Designing a minibinder against a bacterial archease domain-containing protein

Target sequence: MRTLLPARHTFFDHTGDFGVDIRGDDLDEAVAEVPRAFLDLLTGDADCVAEREERALEVEGVDLLDALVALGNELLFWFEVEGFLVARFEPDEVEPGWIAGQAFGEPFDPERHPIARPLKAVTHHAAACEQDSEGVSVRLIFDL

Starting minibinder sequence: MSELEKFVRKFFKRHFQIFVALNKGEGYSAEDLYAYGAQFLPYAKFYLQEHFPEVSALSDEEVERFVYDVFDEYFLEFLRENQ

Here is the predicted structure of the unmutated complex.
Amino acid sequence: MRTLLPARHTFFDHTGDFGVDIRGDDLDEAVAEVPRAFLDLLTGDADCVAEREERALEVEGVDLLDALVALGNELLFWFEVEGFLVARFEPDEVEPGWIAGQAFGEPFDPERHPIARPLKAVTHHAAACEQDSEGVSVRLIFDL
Amino acid sequence: MSELEKFVRKFFKRHFQIFVALNKGEGYSAEDLYAYGAQFLPYAKFYLQEHFPEVSALSDEEVERFVYDVFDEYFLEFLRENQ
Repeated sequence: MRTLLPARHTFFDHTGDFGVDIRGDDLDEAVAEVPRAFLDLLTGDADCVAEREERALEVEGVDLLDALVALGNELLFWFEVEGFLVARFEPDEVEPGWIAGQAFGEPFDPERHPIARPLKAVTHHAAACEQDSEGVSVRLIFDL
Repeated sequence: MSELEKFVRKFFKRHFQIFVALNKGEGYSAEDLYAYGAQFLPYAKFYLQEHFPEVSALSDEEVERFVYDVFDEYFLEFLRENQ
């Protein structure tokens, strides 16, 4: 009997930008890991953000990979414009071209939330999403 | 102030705050801050075009000029408020 493991992410250097590889047992788990990887990259400490507020988050794409890229860019938009950091995301719907769920986090506070590096965008270049019998792998590239 | 201008100002405020945080302890010149912020001009343009349908009536050059003018203006305001 195989023990189910939580989703995880690892970073790698990609031509001067940062890449993230996400692995989950299913698509919902892999998608839920995207905001955690984003926060870890941005702050260097994903645990620094409390789940004080809940907000609906939904993104659209032409396919699943495009929706994943859109998810990353929506997280960046929320931080850049709305000053909101997402600590946890619970997917409600994950379909080709559509990701929706509930985001839990809090307003950015420069006295409590460190910033480890700038982020400009999540790009389609070298992005990938693959599903197999053992789980889901997602690769996203962050332009710094 | 227009909603377009408010949006662009919030965007640059965030990025100026990031630069200040990243350079805490090392110091930086006003020129360094300006150069850093200027890297985000294309992204401000993109977000403006994505989130404000009325912007579609403007050419790329017109949007670029608007974003640049707001950036220049806000840069000086940010310096005065954070001196």

All structures and effects on binding described here were computed, not measured.

1. The starting design served as the template, the best design so far, and received F7W, I18A and Y47F. In its first helix, F7 lay against target F77 and V81, and I18 against F79 and I115. In its second, Y47 touched target F77 and hydrogen-bonded to E80. The candidate was a far poorer predicted binder and could not be placed reliably on the target. Added bulk at 7, lost bulk at 18 or the missing hydroxyl at 47 could each have contributed.

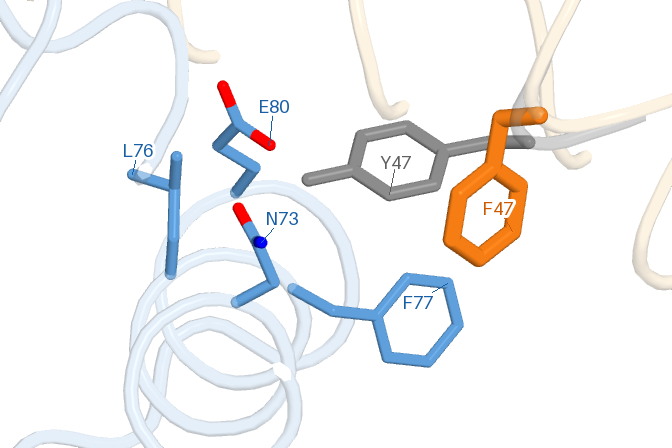
Y47F, overlaid on the template's pose near target N73, L76, F77 and E80, with the old side chain gray, the new one orange and target residues blue. Only one of the repeated predictions is pictured each time, with dashes for its possible hydrogen bonds; some don't hold up in repeat predictions, and the text doesn't count them.

2. The change A21L enlarged a first-helix residue that had no consistent contact with the target. Predicted binding was improved, and the candidate became the template. L21 reached P110 in a target loop, although binder R14 lost its contact with F108. Leucine probably covered nonpolar surface that lay beyond the reach of alanine.

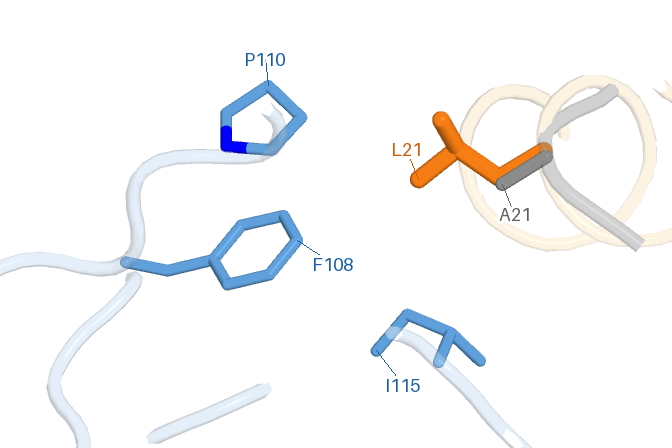
A21L beside target F108, P110 and I115.

3. F11N put a small amide in place of a first-helix ring that rested on target E80. The calculation strongly disfavored it. N11 touched V81 instead, and R14 regained F108, but the hydrogen bonds from binder H15 to target E80 and from binder Y43 to target D143 disappeared. These wider losses suggested that the ring helped seat both helices.

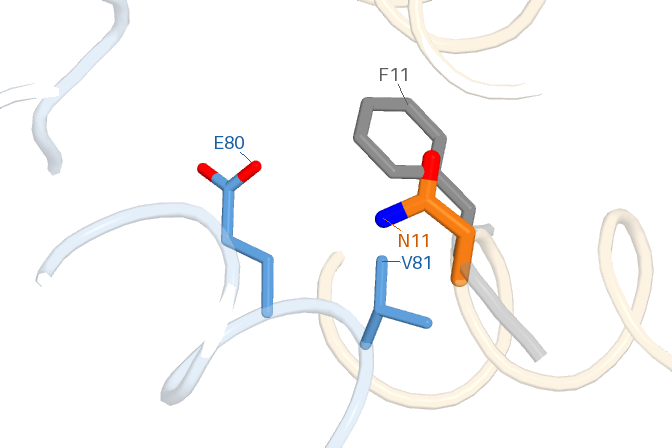
F11N with target E80 and V81.

4. The next candidate combined F7L, K10H and L22T in the first helix. F7 had contacted target F77 and V81, K10 had leaned on V81, and L22 had nestled against the loop of I115, A116, R117 and P118. A much weaker binder was expected. No dependable binding arrangement emerged, perhaps because nonpolar contact was trimmed at both ends of the helix, although no single change could be blamed.

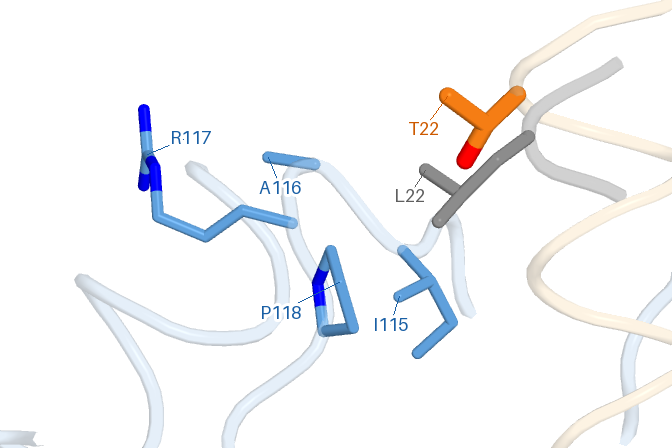
L22T at the target loop of I115, A116, R117 and P118.

5. L22F, Y36H and Y43D were made together. L22 sat on the target's I115–P118 loop, while in the second helix Y36 touched P118, and Y43 lay against K120 and hydrogen-bonded to D143. Predicted binding was sharply reduced, and the binder's position became uncertain. Aspartate at 43 might have been repelled by target D143, but an altered fit against the loop was also possible.

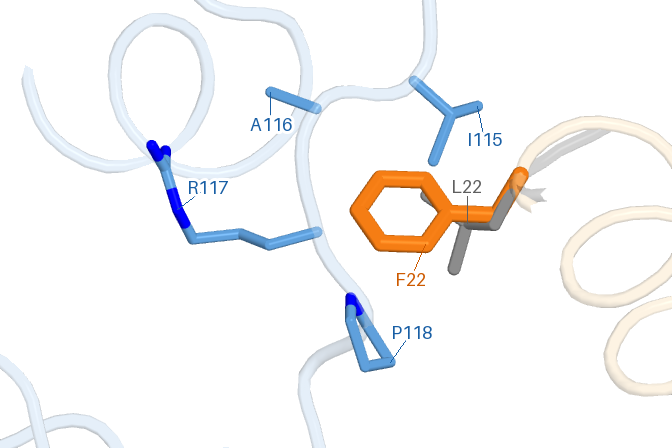
L22F, superimposed on the template's pose, with target I115, A116, R117 and P118.

6. H15R replaced a first-helix histidine that both touched and hydrogen-bonded to target E80. The result was a much poorer predicted binder, with no trustworthy model of the complex. Arginine can pair with glutamate, so charge offered no explanation. More likely the site suited a compact hydrogen-bond donor and could not accommodate the longer side chain.

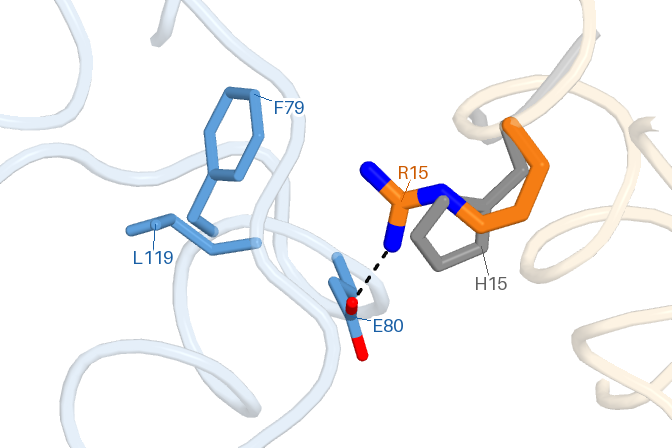
H15R near target F79, E80 and L119.

7. Y36M exchanged the second-helix ring on target P118 for a flexible side chain. Predicted binding fell steeply. M36 made no lasting target contact, and binder Y47 lost its hydrogen bond to E80. Aromatic rings stack well against proline, and this pairing may have steadied the whole helix.

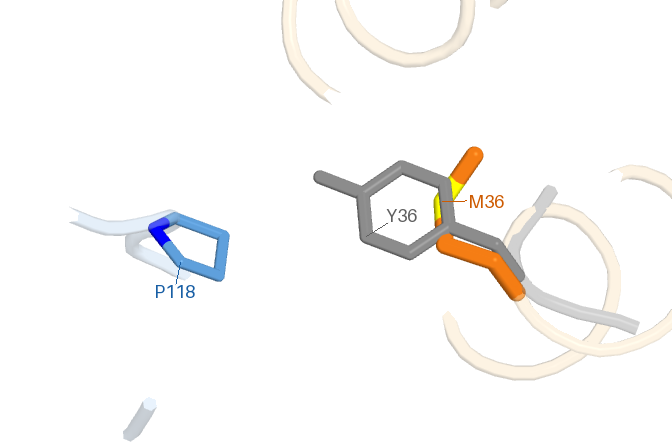
Y36M and target P118.

8. This candidate carried L22M, Y36I and H51M. L22 and Y36 had shared the target loop ending at P118, and H51, in the second helix, had rested on F77. It was heavily disfavored by the calculation, which found no convincing placement. Removing the ring at 36 had already been costly and might have sufficed here, but the other changes were not cleared.

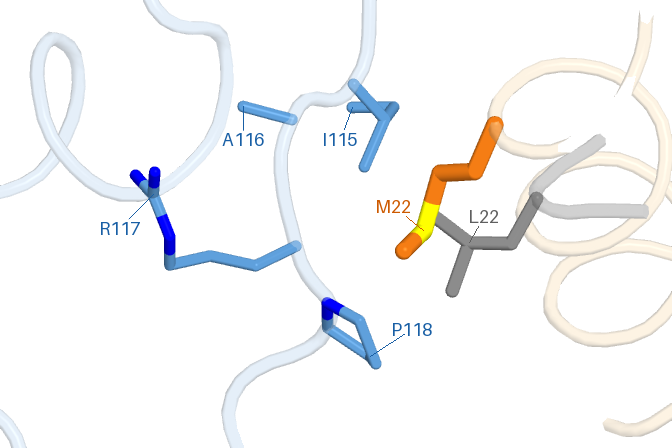
L22M next to target I115, A116, R117 and P118.

9. F11Y, Q17R and L22E all altered the first helix, where F11 contacted target E80, Q17 grazed F108 and P110, and L22 met the I115–P118 loop. The candidate was expected to bind far more weakly, and its contacts could not be assigned. A plausible cause was the charge at 22, since glutamate is costly to bury against isoleucine, alanine and proline, but its effect was not isolated.

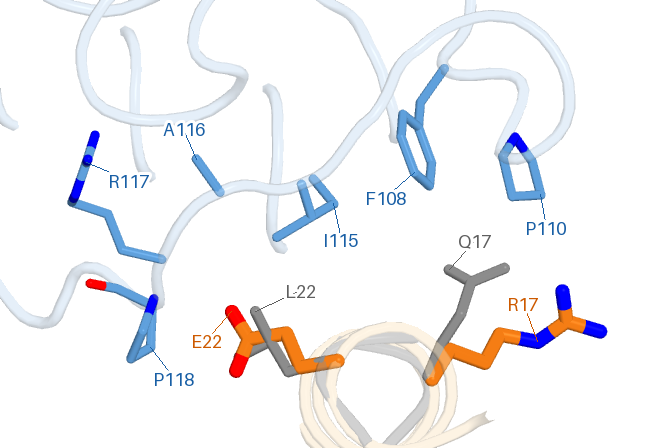
L22E and Q17R, laid onto the template's pose, with target F108, P110 and I115 through P118.

10. H51R lengthened the second-helix residue resting on target F77. This gave a better predicted binder, which became the template and retained A21L. R51 kept the contact with F77 and added a salt bridge to E74, on the same target helix. Arginine seemed to suit this spot because it could lie along the ring while delivering a positive charge to the nearby acid.

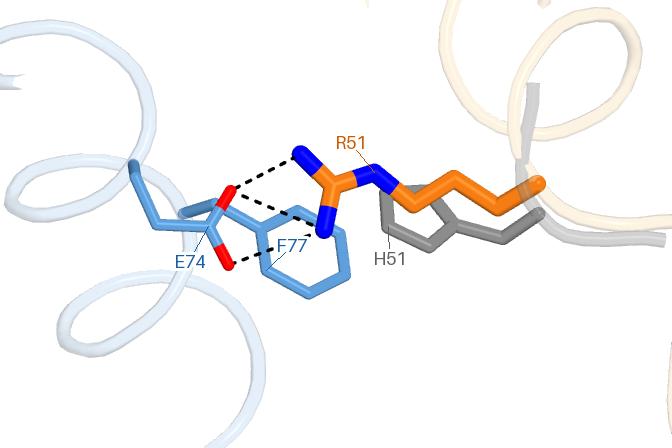
H51R with target E74 and F77.

11. K10R, L21I and R51E were applied next. Binder K10 had touched target V81, L21 had covered F108 and P110, and R51 had engaged E74 and F77. Predicted binding was greatly reduced. R10 only brushed V81, I21 contacted P110 and I115, and E51 kept F77 without the salt bridge. Elsewhere, binder R14 gained F108, but Q39 lost its packing against K120 and Y43 its bond to D143. Placing a negative charge near target E74 was a likely cause, though the other changes may have shared in the loss.

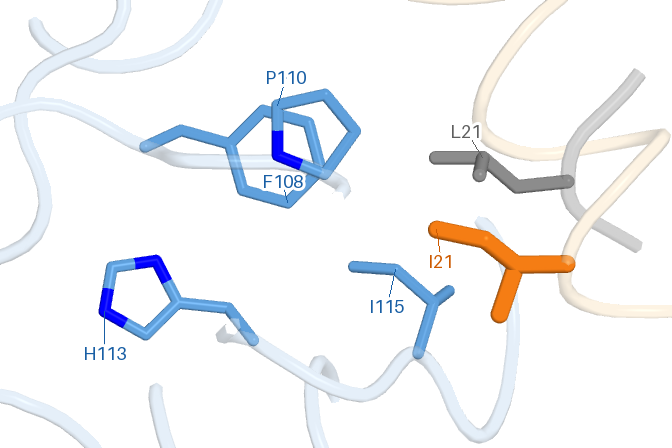
L21I among target F108, P110, H113 and I115.

12. L22M was now made alone, at the leucine contacting target I115, A116, R117 and P118. The calculation disfavored it, though less severely than the earlier combinations that altered this position. M22 stayed on the loop but no longer touched A116. Branched leucine apparently fitted this surface more closely than the equally nonpolar but linear methionine.

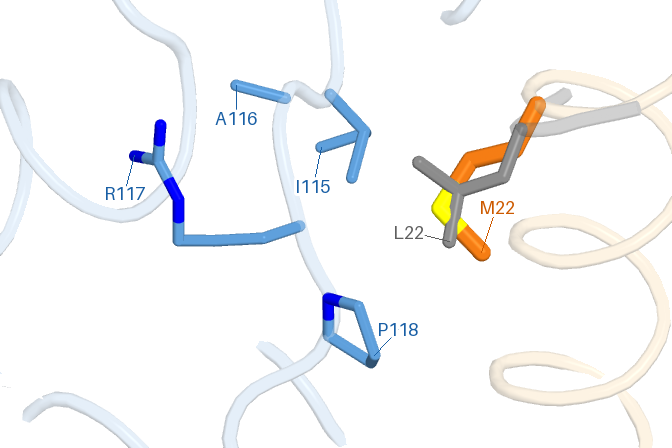
L22M against target I115, A116, R117 and P118.

13. Another candidate joined Q17R, Y36P and Q39M. Q17 had been at the fringe of target F108 and P110, Y36 lay on P118, and second-helix Q39 touched and hydrogen-bonded to K120. It was a far poorer predicted binder, and no reliable complex was obtained. Proline removed the ring at 36 and could have distorted the helix, while methionine could not replace the amide's hydrogen bond. Their separate effects remained unknown.

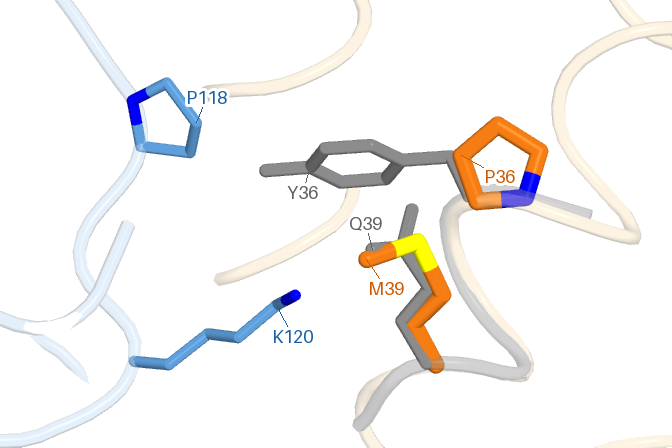
Q39M and Y36P, overlaid on the template's pose, with target P118 and K120.

14. L22M was combined with F40Y and Y47E. L22 occupied the target's I115–P118 loop, second-helix F40 pressed against K120, and Y47 touched F77 and bonded to E80. Much weaker binding was predicted, with the binder's placement unresolved. The loss exceeded that from L22M alone, implicating at least one of the other changes. Repulsion between binder E47 and target E80 was a reasonable suspect.

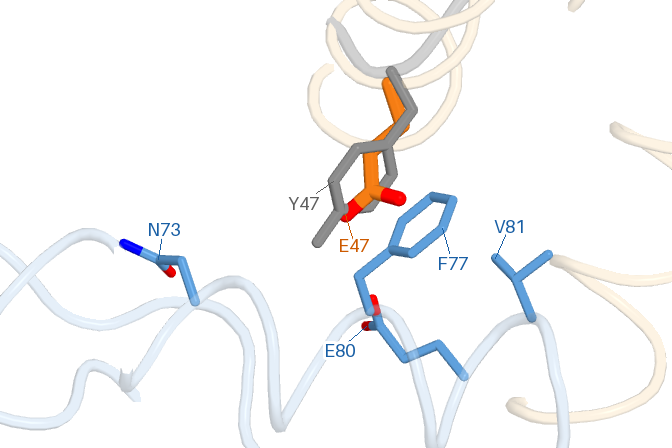
Y47E, superimposed on the template's pose, near target N73, F77, E80 and V81.

15. F11Y, I18V and Y47K changed residues facing the same target helix: F11 lay on E80, I18 on F79, and Y47 on F77 with its hydrogen bond to E80. The calculation favored the candidate, and all its changes entered the template. Y11 and V18 preserved their predecessors' contacts. K47 gave up F77 but formed a salt bridge with E80, while binder K10 lost touch with V81. The charge pair may have driven the gain, although none of these changes was tested alone.

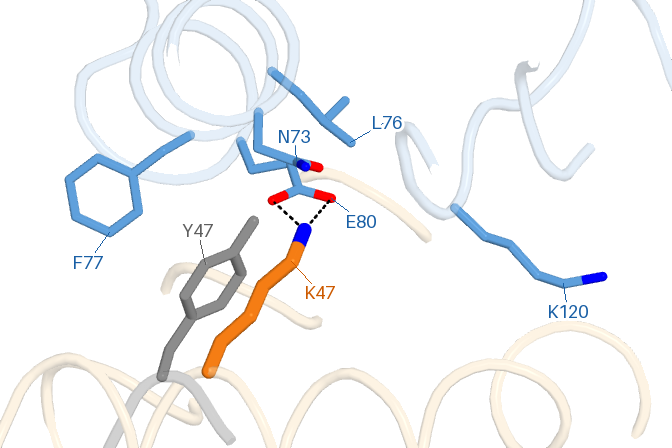
Y47K with target N73, L76, F77, E80 and K120.

16. Y43M removed the tyrosine that lay against target K120 and A121 and hydrogen-bonded to D143. Predicted binding was essentially unchanged, and the template was kept. M43 only skimmed K120 and A121, but binder K10, R14 and V18 picked up contacts with target V81, F108 and I115, respectively. These may have offset the loss, or the bond to D143 may have contributed little.

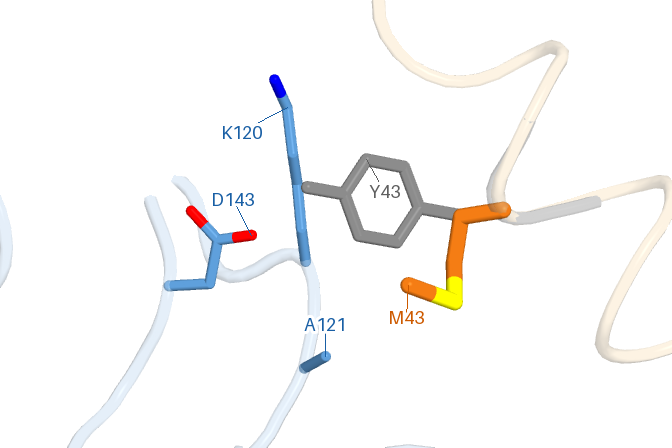
Y43M near target K120, A121 and D143.

17. Q39E put a negative charge on the residue that touched and hydrogen-bonded to target K120. The candidate was expected to bind about as well as the template and was not adopted. E39 remained against K120 and formed a salt bridge with it. The cost of drawing water away from the charges may have cancelled any advantage over the neutral bond.

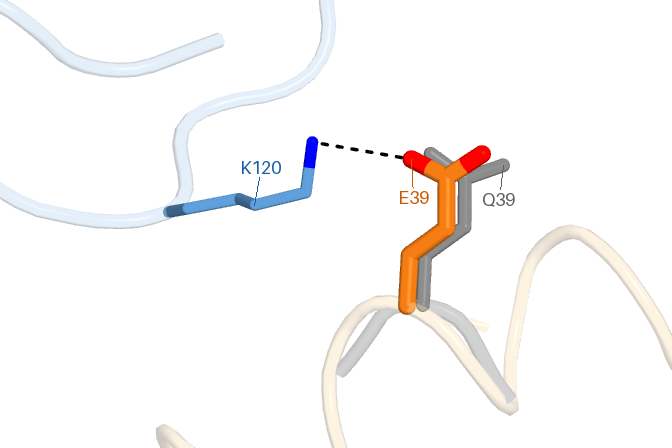
Q39E and target K120.

The best design was candidate 15, which carried F11Y, I18V, A21L, Y47K and H51R. It was a far better predicted binder than the starting design, and its interface was modelled with confidence.

Final sequence: MSELEKFVRKYFKRHFQVFVLLNKGEGYSAEDLYAYGAQFLPYAKFKLQERFPEVSALSDEEVERFVYDVFDEYFLEFLRENQ

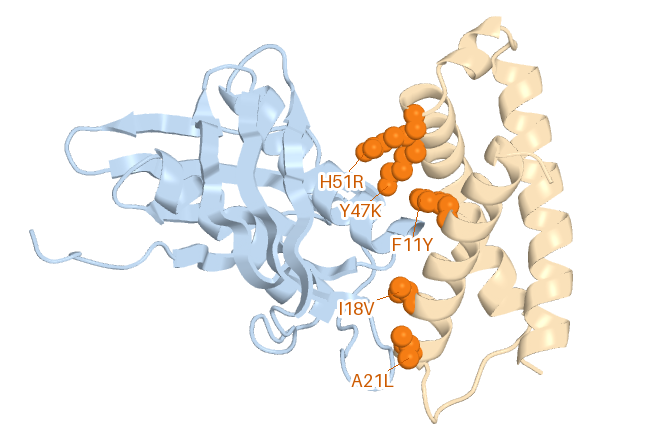
The final complex, with the target pale blue, the binder pale orange and side chains that differ from the start as orange spheres.

Along the target helix from E74 to V81, the predictions favored nonpolar packing combined with well-placed polar groups. Binder position 11 was best served by an aromatic ring and position 15 by histidine, both against target E80. Arginine at 51 paired with E74, and lysine at 47 paired with E80, although the lysine was favored only as part of a combination. Binder F7 on target F77 and V81, V18 on F79, and R14, bonded to the backbone of F79, completed this region, but their individual contributions were not established.

At the target loops, the predictions favored leucine at 21 for F108 and P110, leucine at 22 for I115 through R117, and tyrosine at 36 for P118. The region around target K120, where binder F40 also packed, appeared more forgiving, accepting glutamine or glutamate at 39 and tyrosine or methionine at 43. The clearest changes to avoid were asparagine at 11, arginine at 15, and methionine at 22 or 36. Acidic residues at 22, 43, 47 and 51 also looked unpromising, though they appeared only alongside other changes.